# Shaping a helical minibinder against a bifunctional kinase

A phenylalanine on one of the target's helices is the landmark of this site, with side chains from two binder helices gathered around its ring. The target is the bifunctional hydroxymethylpyrimidine kinase/phosphomethylpyrimidine kinase of Actinomycetes, possibly just one domain of it, and the binder is a 94-residue, three-helix miniprotein. All structures and binding outcomes here are computed, not measured.

Target sequence: MSSSAPAIPNVLSIASTDPTGGAGIQADLKSFSAFGAYGMCVVTALVAQNTQGVREIHAPPVSFLRAQLDAVSDDVRVDAVKTGMLGTASIIETITSWWEGTYPEGERPALVVDPVMIATSGDRLLEKDAERALITFLNHADLITPTPRSSHCW

Starting binder: DDDDDEDIEELEEMVKEYAKAAKKIVKKYKKKLSKEELIAKLMGFMIVALAIVYEFENEFLKKGKKNKSFAKLFKKILEKVKKEFFKILKELFK

Computed backbone of the complex, before any changes:
Amino acid sequence: MSSSAPAIPNVLSIASTDPTGGAGIQADLKSFSAFGAYGMCVVTALVAQNTQGVREIHAPPVSFLRAQLDAVSDDVRVDAVKTGMLGTASIIETITSWWEGTYPEGERPALVVDPVMIATSGDRLLEKDAERALITFLNHADLITPTPRSSHCW
Amino acid sequence: DDDDDEDIEELEEMVKEYAKAAKKIVKKYKKKLSKEELIAKLMGFMIVALAIVYEFENEFLKKGKKNKSFAKLFKKILEKVKKEFFKILKELFK
């Protein structure tokens, strides 16, 4: 067994939960493992949902979100980050502050924002303040996917 | 079959976007990072891209789309993403 083999990439999901495992950090961790990464997660909200919809959301204070982010970045080199739609301006701003404060521009993880479609029942999931915060955060993204058409093909 | 053609075209565009983004990452960090750091970043990026493709397949399955040609399509797309990234990785060592 060679000790010179390339390091396994460390990949972080910043997202909410899906207790049925089809989305959120649950789906991300499963995919990261299946594709050969060391998967990590930071939980933005606990969401009681299934394939039929969202029933209840419990979001801890953003100070706890920041504590999770710091616990990861203080200990582990992060090679890539995947985020979904983050919900509120305070969550987005907390992640942006962590990103900018933790990583010098030349040493940042790859950042992929997986845009979550606006729910068909709620065209205004983001408030105006959240939109400004999101735009600022998206300036850090190396990739923004998937497209809205793919999400609505069903 | 008509819906399949549009879905194929959209997924092929995703692969092109992923490859383009990977090349931008190389350009952005090539002079700033060691080779090992850049490879880890690109591998991590590829894995996130693969996870997103897999998320698309899972969304199809949730909505009752169990067509075998969709499963074959997504497997093909996953392999194209891998091929594009390993092409870029090879160029780094040259």

That ring is the target's Phe35. The binder's second helix runs past it and across strand residues Ala110, Val112 and Lys82, while its first helix lies along the target's Leu143 and reaches Arg149. Each variant makes swaps in the binder and is compared with the incumbent, the best design so far.

## F45W/L50Y

Predicted affinity for the target after F45W/L50Y is sharply reduced. In the incumbent's second helix, Phe45 rests on the target's Ala110, Val112 and Leu143, and Leu50 leans against target Phe35. With both enlarged, the binder finds no reliable docking position. Crowding is plausible, but there are no trustworthy contacts to say where.

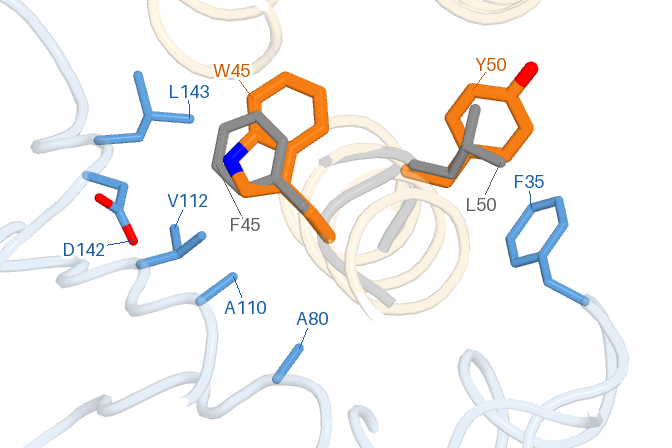
F45W/L50Y near target Phe35, Ala110, Val112 and Leu143, with old side chains gray, new ones orange and target residues blue. Only one of the repeated predictions is pictured each time, with dashes for its possible hydrogen bonds; some don't hold up in repeat predictions, and the text doesn't count them.

## K28A/A51H

With K28A/A51H in place, the binder is predicted to underperform the incumbent. Lys28, on the first helix, only grazes target Asp142, and alanine loses that touch. Ala51, on the second, sits against target Phe32. Histidine adds hydrogen bonds to the target's Asp28 and Ser31, but neighbouring binder Ile52 comes off target Lys82. The ring may cost more in fit than its bonds repay.

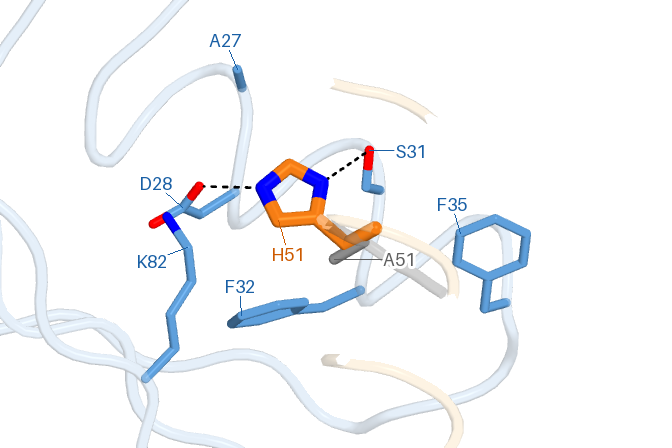
A51H among target Asp28, Ser31, Phe32 and Lys82.

## A40R/Y54M

If we introduce A40R/Y54M, we see tighter predicted binding. Ala40, early in the second helix, hardly reaches the target, whereas arginine lies along its Ala7, Arg77 and Asp79. The added contact may outweigh having a like charge near Arg77. Further along the helix, Met54 keeps the contact Tyr54 had with target Phe35. Either swap could be responsible, and both pass into the new incumbent.

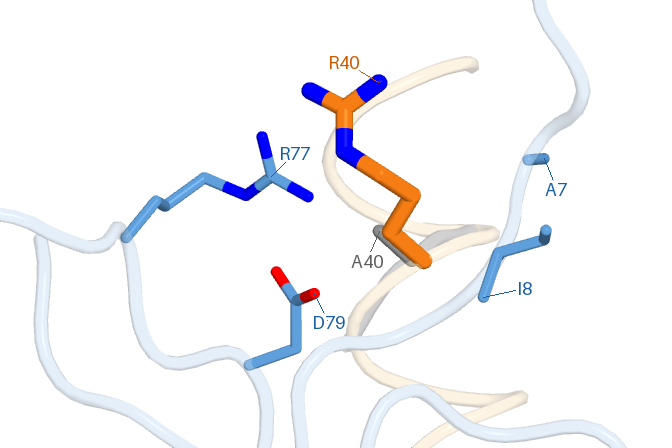
A40R beside target Ala7, Arg77 and Asp79.

## D7W/K65L

D7W/K65L is likely a wash. Near the binder's N-terminus, Asp7 only brushes target Cys153, while tryptophan settles against both Cys153 and Trp154. Binder position 65, in a loop, stays clear of the target as lysine or leucine. Extra contact with the very end of the target chain seems to buy little, and neither swap is kept.

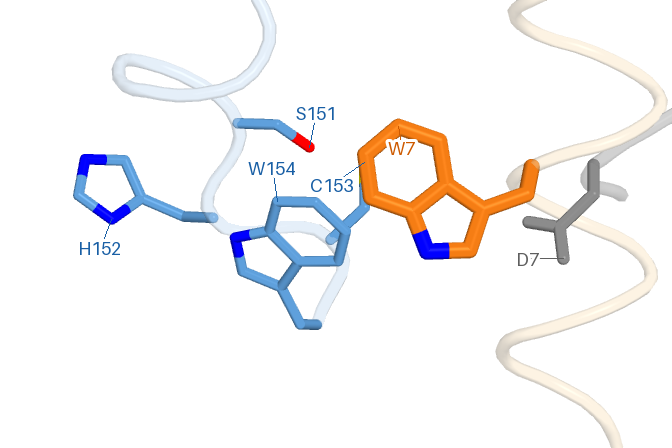
D7W next to target Cys153 and Trp154.

## I47V/E59F

For I47V/E59F, the model expects binding to hold about level. In the second helix, valine touches the same target residues as Ile47: Val11, Phe32, Phe35 and Ala37. This greasy patch apparently accepts a slightly shorter branched side chain. Binder Phe59 keeps the glutamate's contact with target Pro148 and adds Cys153, with no net gain for the pair. The incumbent stays.

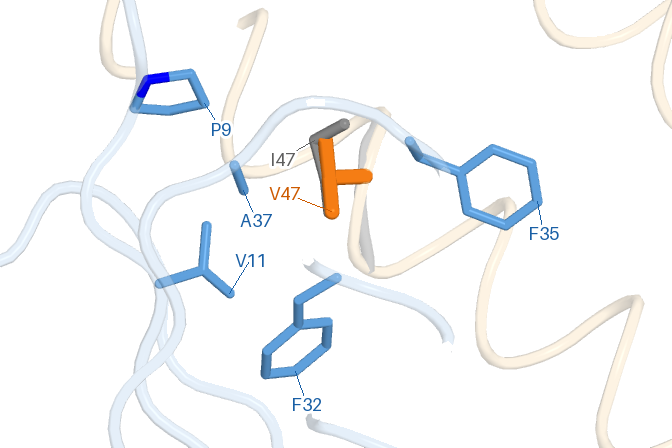
I47V facing target Val11, Phe32, Phe35 and Ala37.

## G44A/E55D

Predicted affinity after G44A/E55D is improved. Both sit in the second helix. Gly44 makes only glancing contact, while alanine's methyl meets the target's Asp79 and Ala80 and should also steady the helix. Glu55 forms a salt bridge with target Lys82 but lies near two target acids, Asp28 and Asp114. The shorter aspartate keeps the bridge and withdraws from Asp114, which probably eases repulsion.

Binder Arg40 also gains a salt bridge to target Asp79. The credit cannot be divided, and both swaps join the incumbent.

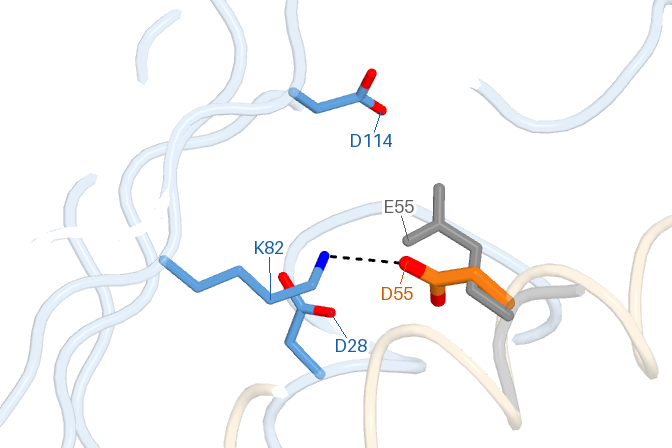
E55D with target Asp28, Lys82 and Asp114.

## L50N/L78I

Carrying L50N/L78I, the binder falls short of the incumbent in predicted binding. Leu50 and the third helix's Leu78 both touch target Phe35, and so do their replacements, so the contacts alone do not explain the drop. Asparagine is a more polar partner for the ring, and both new residues favor helices less than leucine does.

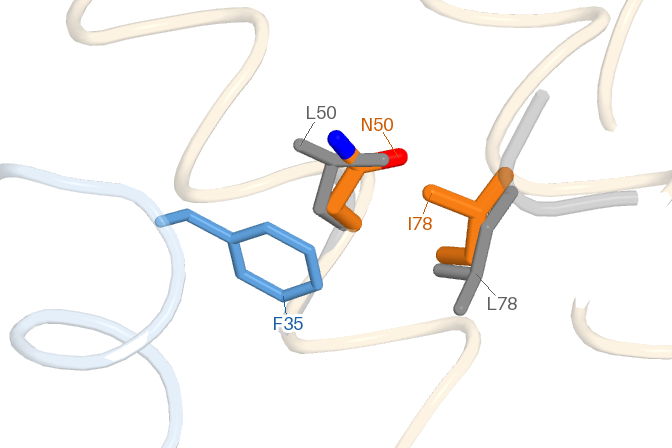
L50N/L78I around target Phe35.

## D55N/F74A

Introducing D55N/F74A gives looser predicted binding. Neutral Asn55 turns the binder's like-charge encounter with target Asp28 into a hydrogen bond, but gives up the salt bridge to target Lys82. That looks like a poor trade. However, Phe74 in the third helix has no consistent target contact and may support the binder's own fold, so trimming it could also contribute.

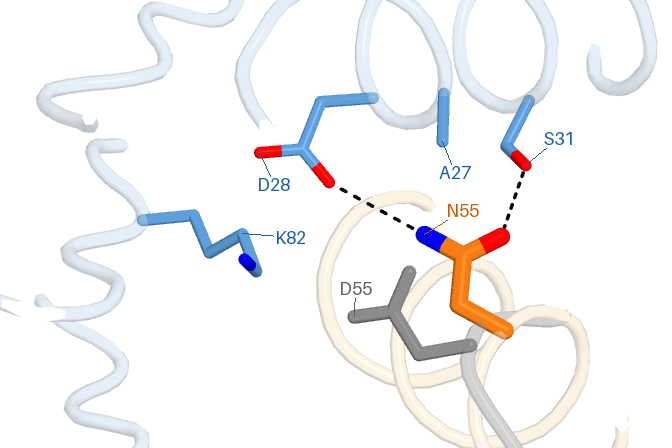
D55N near target Asp28, Ser31 and Lys82.

## L50Y/F56R

L50Y/F56R is likely to make little difference. Tyr50 takes over the leucine's contact with target Phe35. Phe56, in the second helix, lies on the target's Thr147 and Pro148; arginine keeps Pro148, forms a salt bridge with Asp114 and hydrogen-bonds to the Pro146 backbone. Neither swap is kept. Since Tyr50 is tolerated here, F45W becomes the likelier cause of the first variant's collapse, although the background differs.

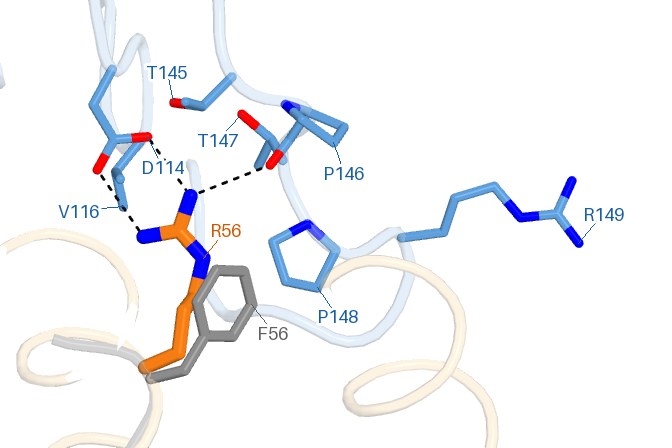
F56R beside target Asp114, Pro146, Thr147 and Pro148.

## F45R/L78I

For F45R/L78I, the model expects binding to fall. Of the hydrophobic target trio under binder Phe45, arginine retains only Ala110, letting go of Val112 and Leu143. A charged, flexible chain is probably a poor substitute for a flat ring here. Binder Ile78 also drifts off target Phe35, and binder Lys28 loses the incumbent's salt bridge to target Asp142, so the cost may be shared.

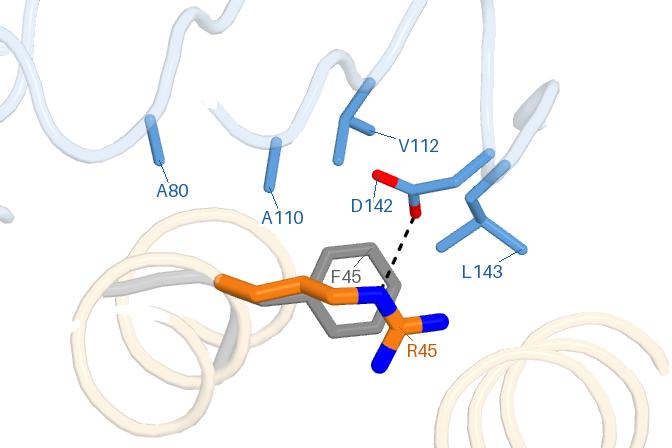
F45R over target Ala110, Val112 and Leu143.

## I47R/A51G

Computed affinity after I47R/A51G is greatly reduced. Binder Arg47 hydrogen-bonds to the backbone of target Phe35, but loses the isoleucine's contact with Phe32 and brings a charge into a nonpolar patch. Gly51 gives up the alanine's contacts with target Phe32 and Lys82, and may loosen the helix. The salt bridge from binder Asp55 to Lys82 goes too, so the damage appears to spread across the centre of the site.

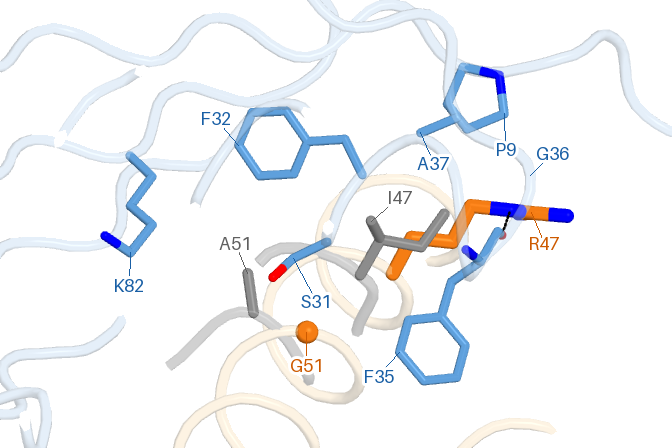
I47R/A51G facing target Pro9, Phe32, Phe35, Ala37 and Lys82.

## A44L/I52K

With A44L/I52K in place, the binder is predicted to trail the incumbent badly, and it no longer docks convincingly. In the incumbent, Ala44 sits close against target Asp79 and Ala80, and Ile52 lies on target Lys82 and Thr145. Leucine may be too large for the first spot, and lysine would put a positive charge beside Lys82. Either could be enough.

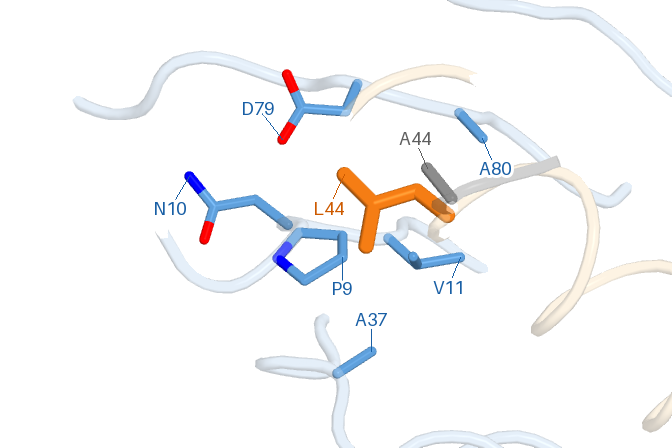
A44L, with the variant laid onto the incumbent's pose, near target Pro9, Val11, Asp79 and Ala80.

## R40E/K63A

If we introduce R40E/K63A, we see weaker predicted binding. Binder Arg40 spans the target's Ala7, Pro9, Arg77 and Asp79. Glutamate keeps only Ala7 and replaces the salt bridge to Asp79 with a like-charge pairing. Lys63, at the end of the second helix, merely skims target Ser150 before alanine removes that touch, so the charge reversal is the likelier cause.

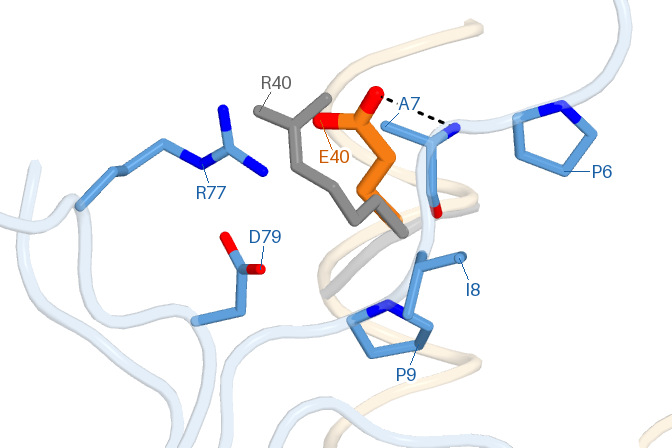
R40E near target Ala7, Pro9, Arg77 and Asp79.

## A44G/A51I

A44G/A51I is likely a major setback. Returning to Gly44 gives up the alanine's contact with target Asp79 and Ala80, though earlier incumbents managed with glycine. Ile51 touches the target's Ser31, Phe32 and Phe35, but binder Ile47 loses Phe32 and binder Asp55 loses its bridge to target Lys82. The branched side chain may be wedging its neighbours away from their partners.

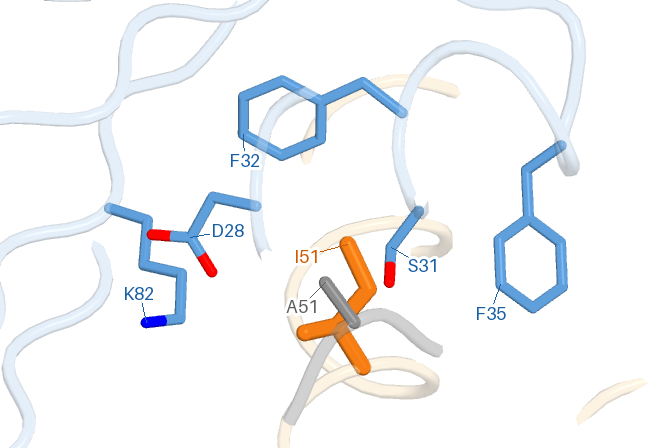
A51I among target Ser31, Phe32, Phe35 and Lys82.

## L50W/F60V

For L50W/F60V, the model expects binding to fall steeply. Trp50 still touches target Phe35, and position 60 of the second helix has no lasting target contact as phenylalanine or valine. Binder Val48 even gains the target's Val11, Phe32 and Ala80, so the contacts leave the drop unexplained. Tryptophan may exceed the room that tyrosine found, or Phe60 may matter to the binder's fold.

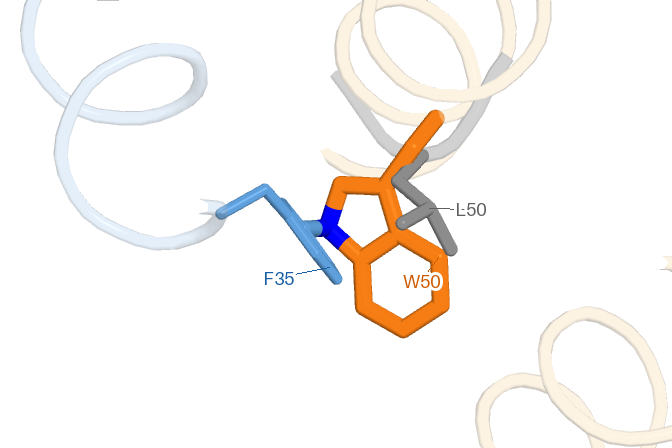
L50W against target Phe35.

## V48A/A51N

Predicted affinity after V48A/A51N is much reduced. Val48, midway along the second helix, touches target Lys82 and Val112, and alanine keeps only Val112. Binder Asn51 hydrogen-bonds to the target's Asp28, Ser31 and Lys82, yet as with histidine, new bonds bring no net benefit. Shedding water from these polar groups may be costly, and the smaller residue at 48 may leave a gap.

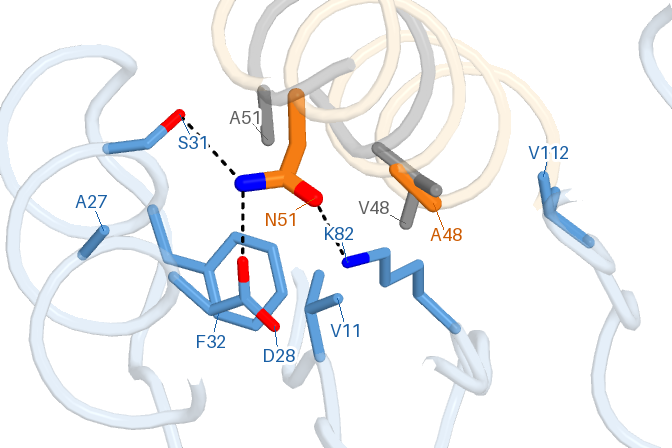
V48A/A51N with target Asp28, Ser31, Phe32, Lys82 and Val112.

## The final design

The best design overall carries A40R/G44A/Y54M/E55D. It is predicted to bind far better than the start, with a confidently modelled interface.

Final binder: DDDDDEDIEELEEMVKEYAKAAKKIVKKYKKKLSKEELIRKLMAFMIVALAIVMDFENEFLKKGKKNKSFAKLFKKILEKVKKEFFKILKELFK

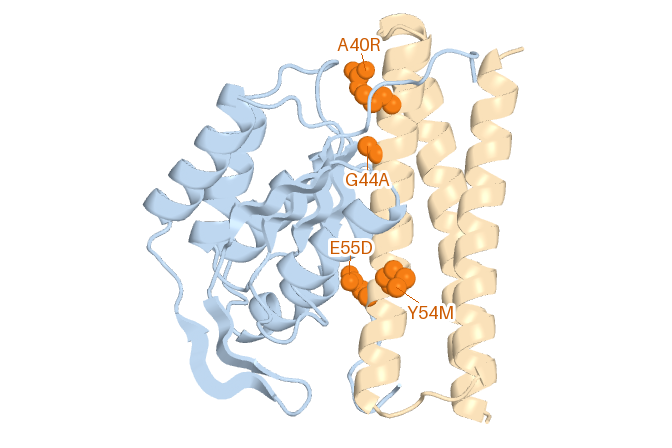
The whole final complex, with the target pale blue, the binder pale orange and side chains that differ from the start as orange spheres.

## What this target wants

The predictions favor a closely fitted, mostly nonpolar face on the binder's second helix, though paired swaps make each preference an inference. They favor Phe45 over the target's Ala110, Val112 and Leu143, isoleucine or valine at 47 against target Phe32 and Phe35, and Val48 and Ile52 beside target Lys82. Binder Leu50, Met54 and Leu78 surround Phe35, with tyrosine apparently acceptable at 50. Alanine suits binder positions 44 and 51; every variant that replaces Ala51, whether with something smaller, larger or more polar, is predicted to bind less well.

The favored charges are binder Arg40 by target Asp79 and binder Asp55 by target Lys82. The first helix adds modelled support, mostly untested by swaps: Tyr18 and Ala21 on target Leu143, Lys28 paired with target Asp142, and Glu6, Asp7 and Glu10 paired with target Arg149.

The predictions argue against bulk at binder positions 44 and 51, arginine at 45 or 47, lysine at 52 and an acid at 40. They also counsel caution with tryptophan at 45 or 50 and with trimming Phe60 or Phe74, which may support the fold. Extra hydrogen bonds do not appear to repay a disturbed fit at the centre of this site.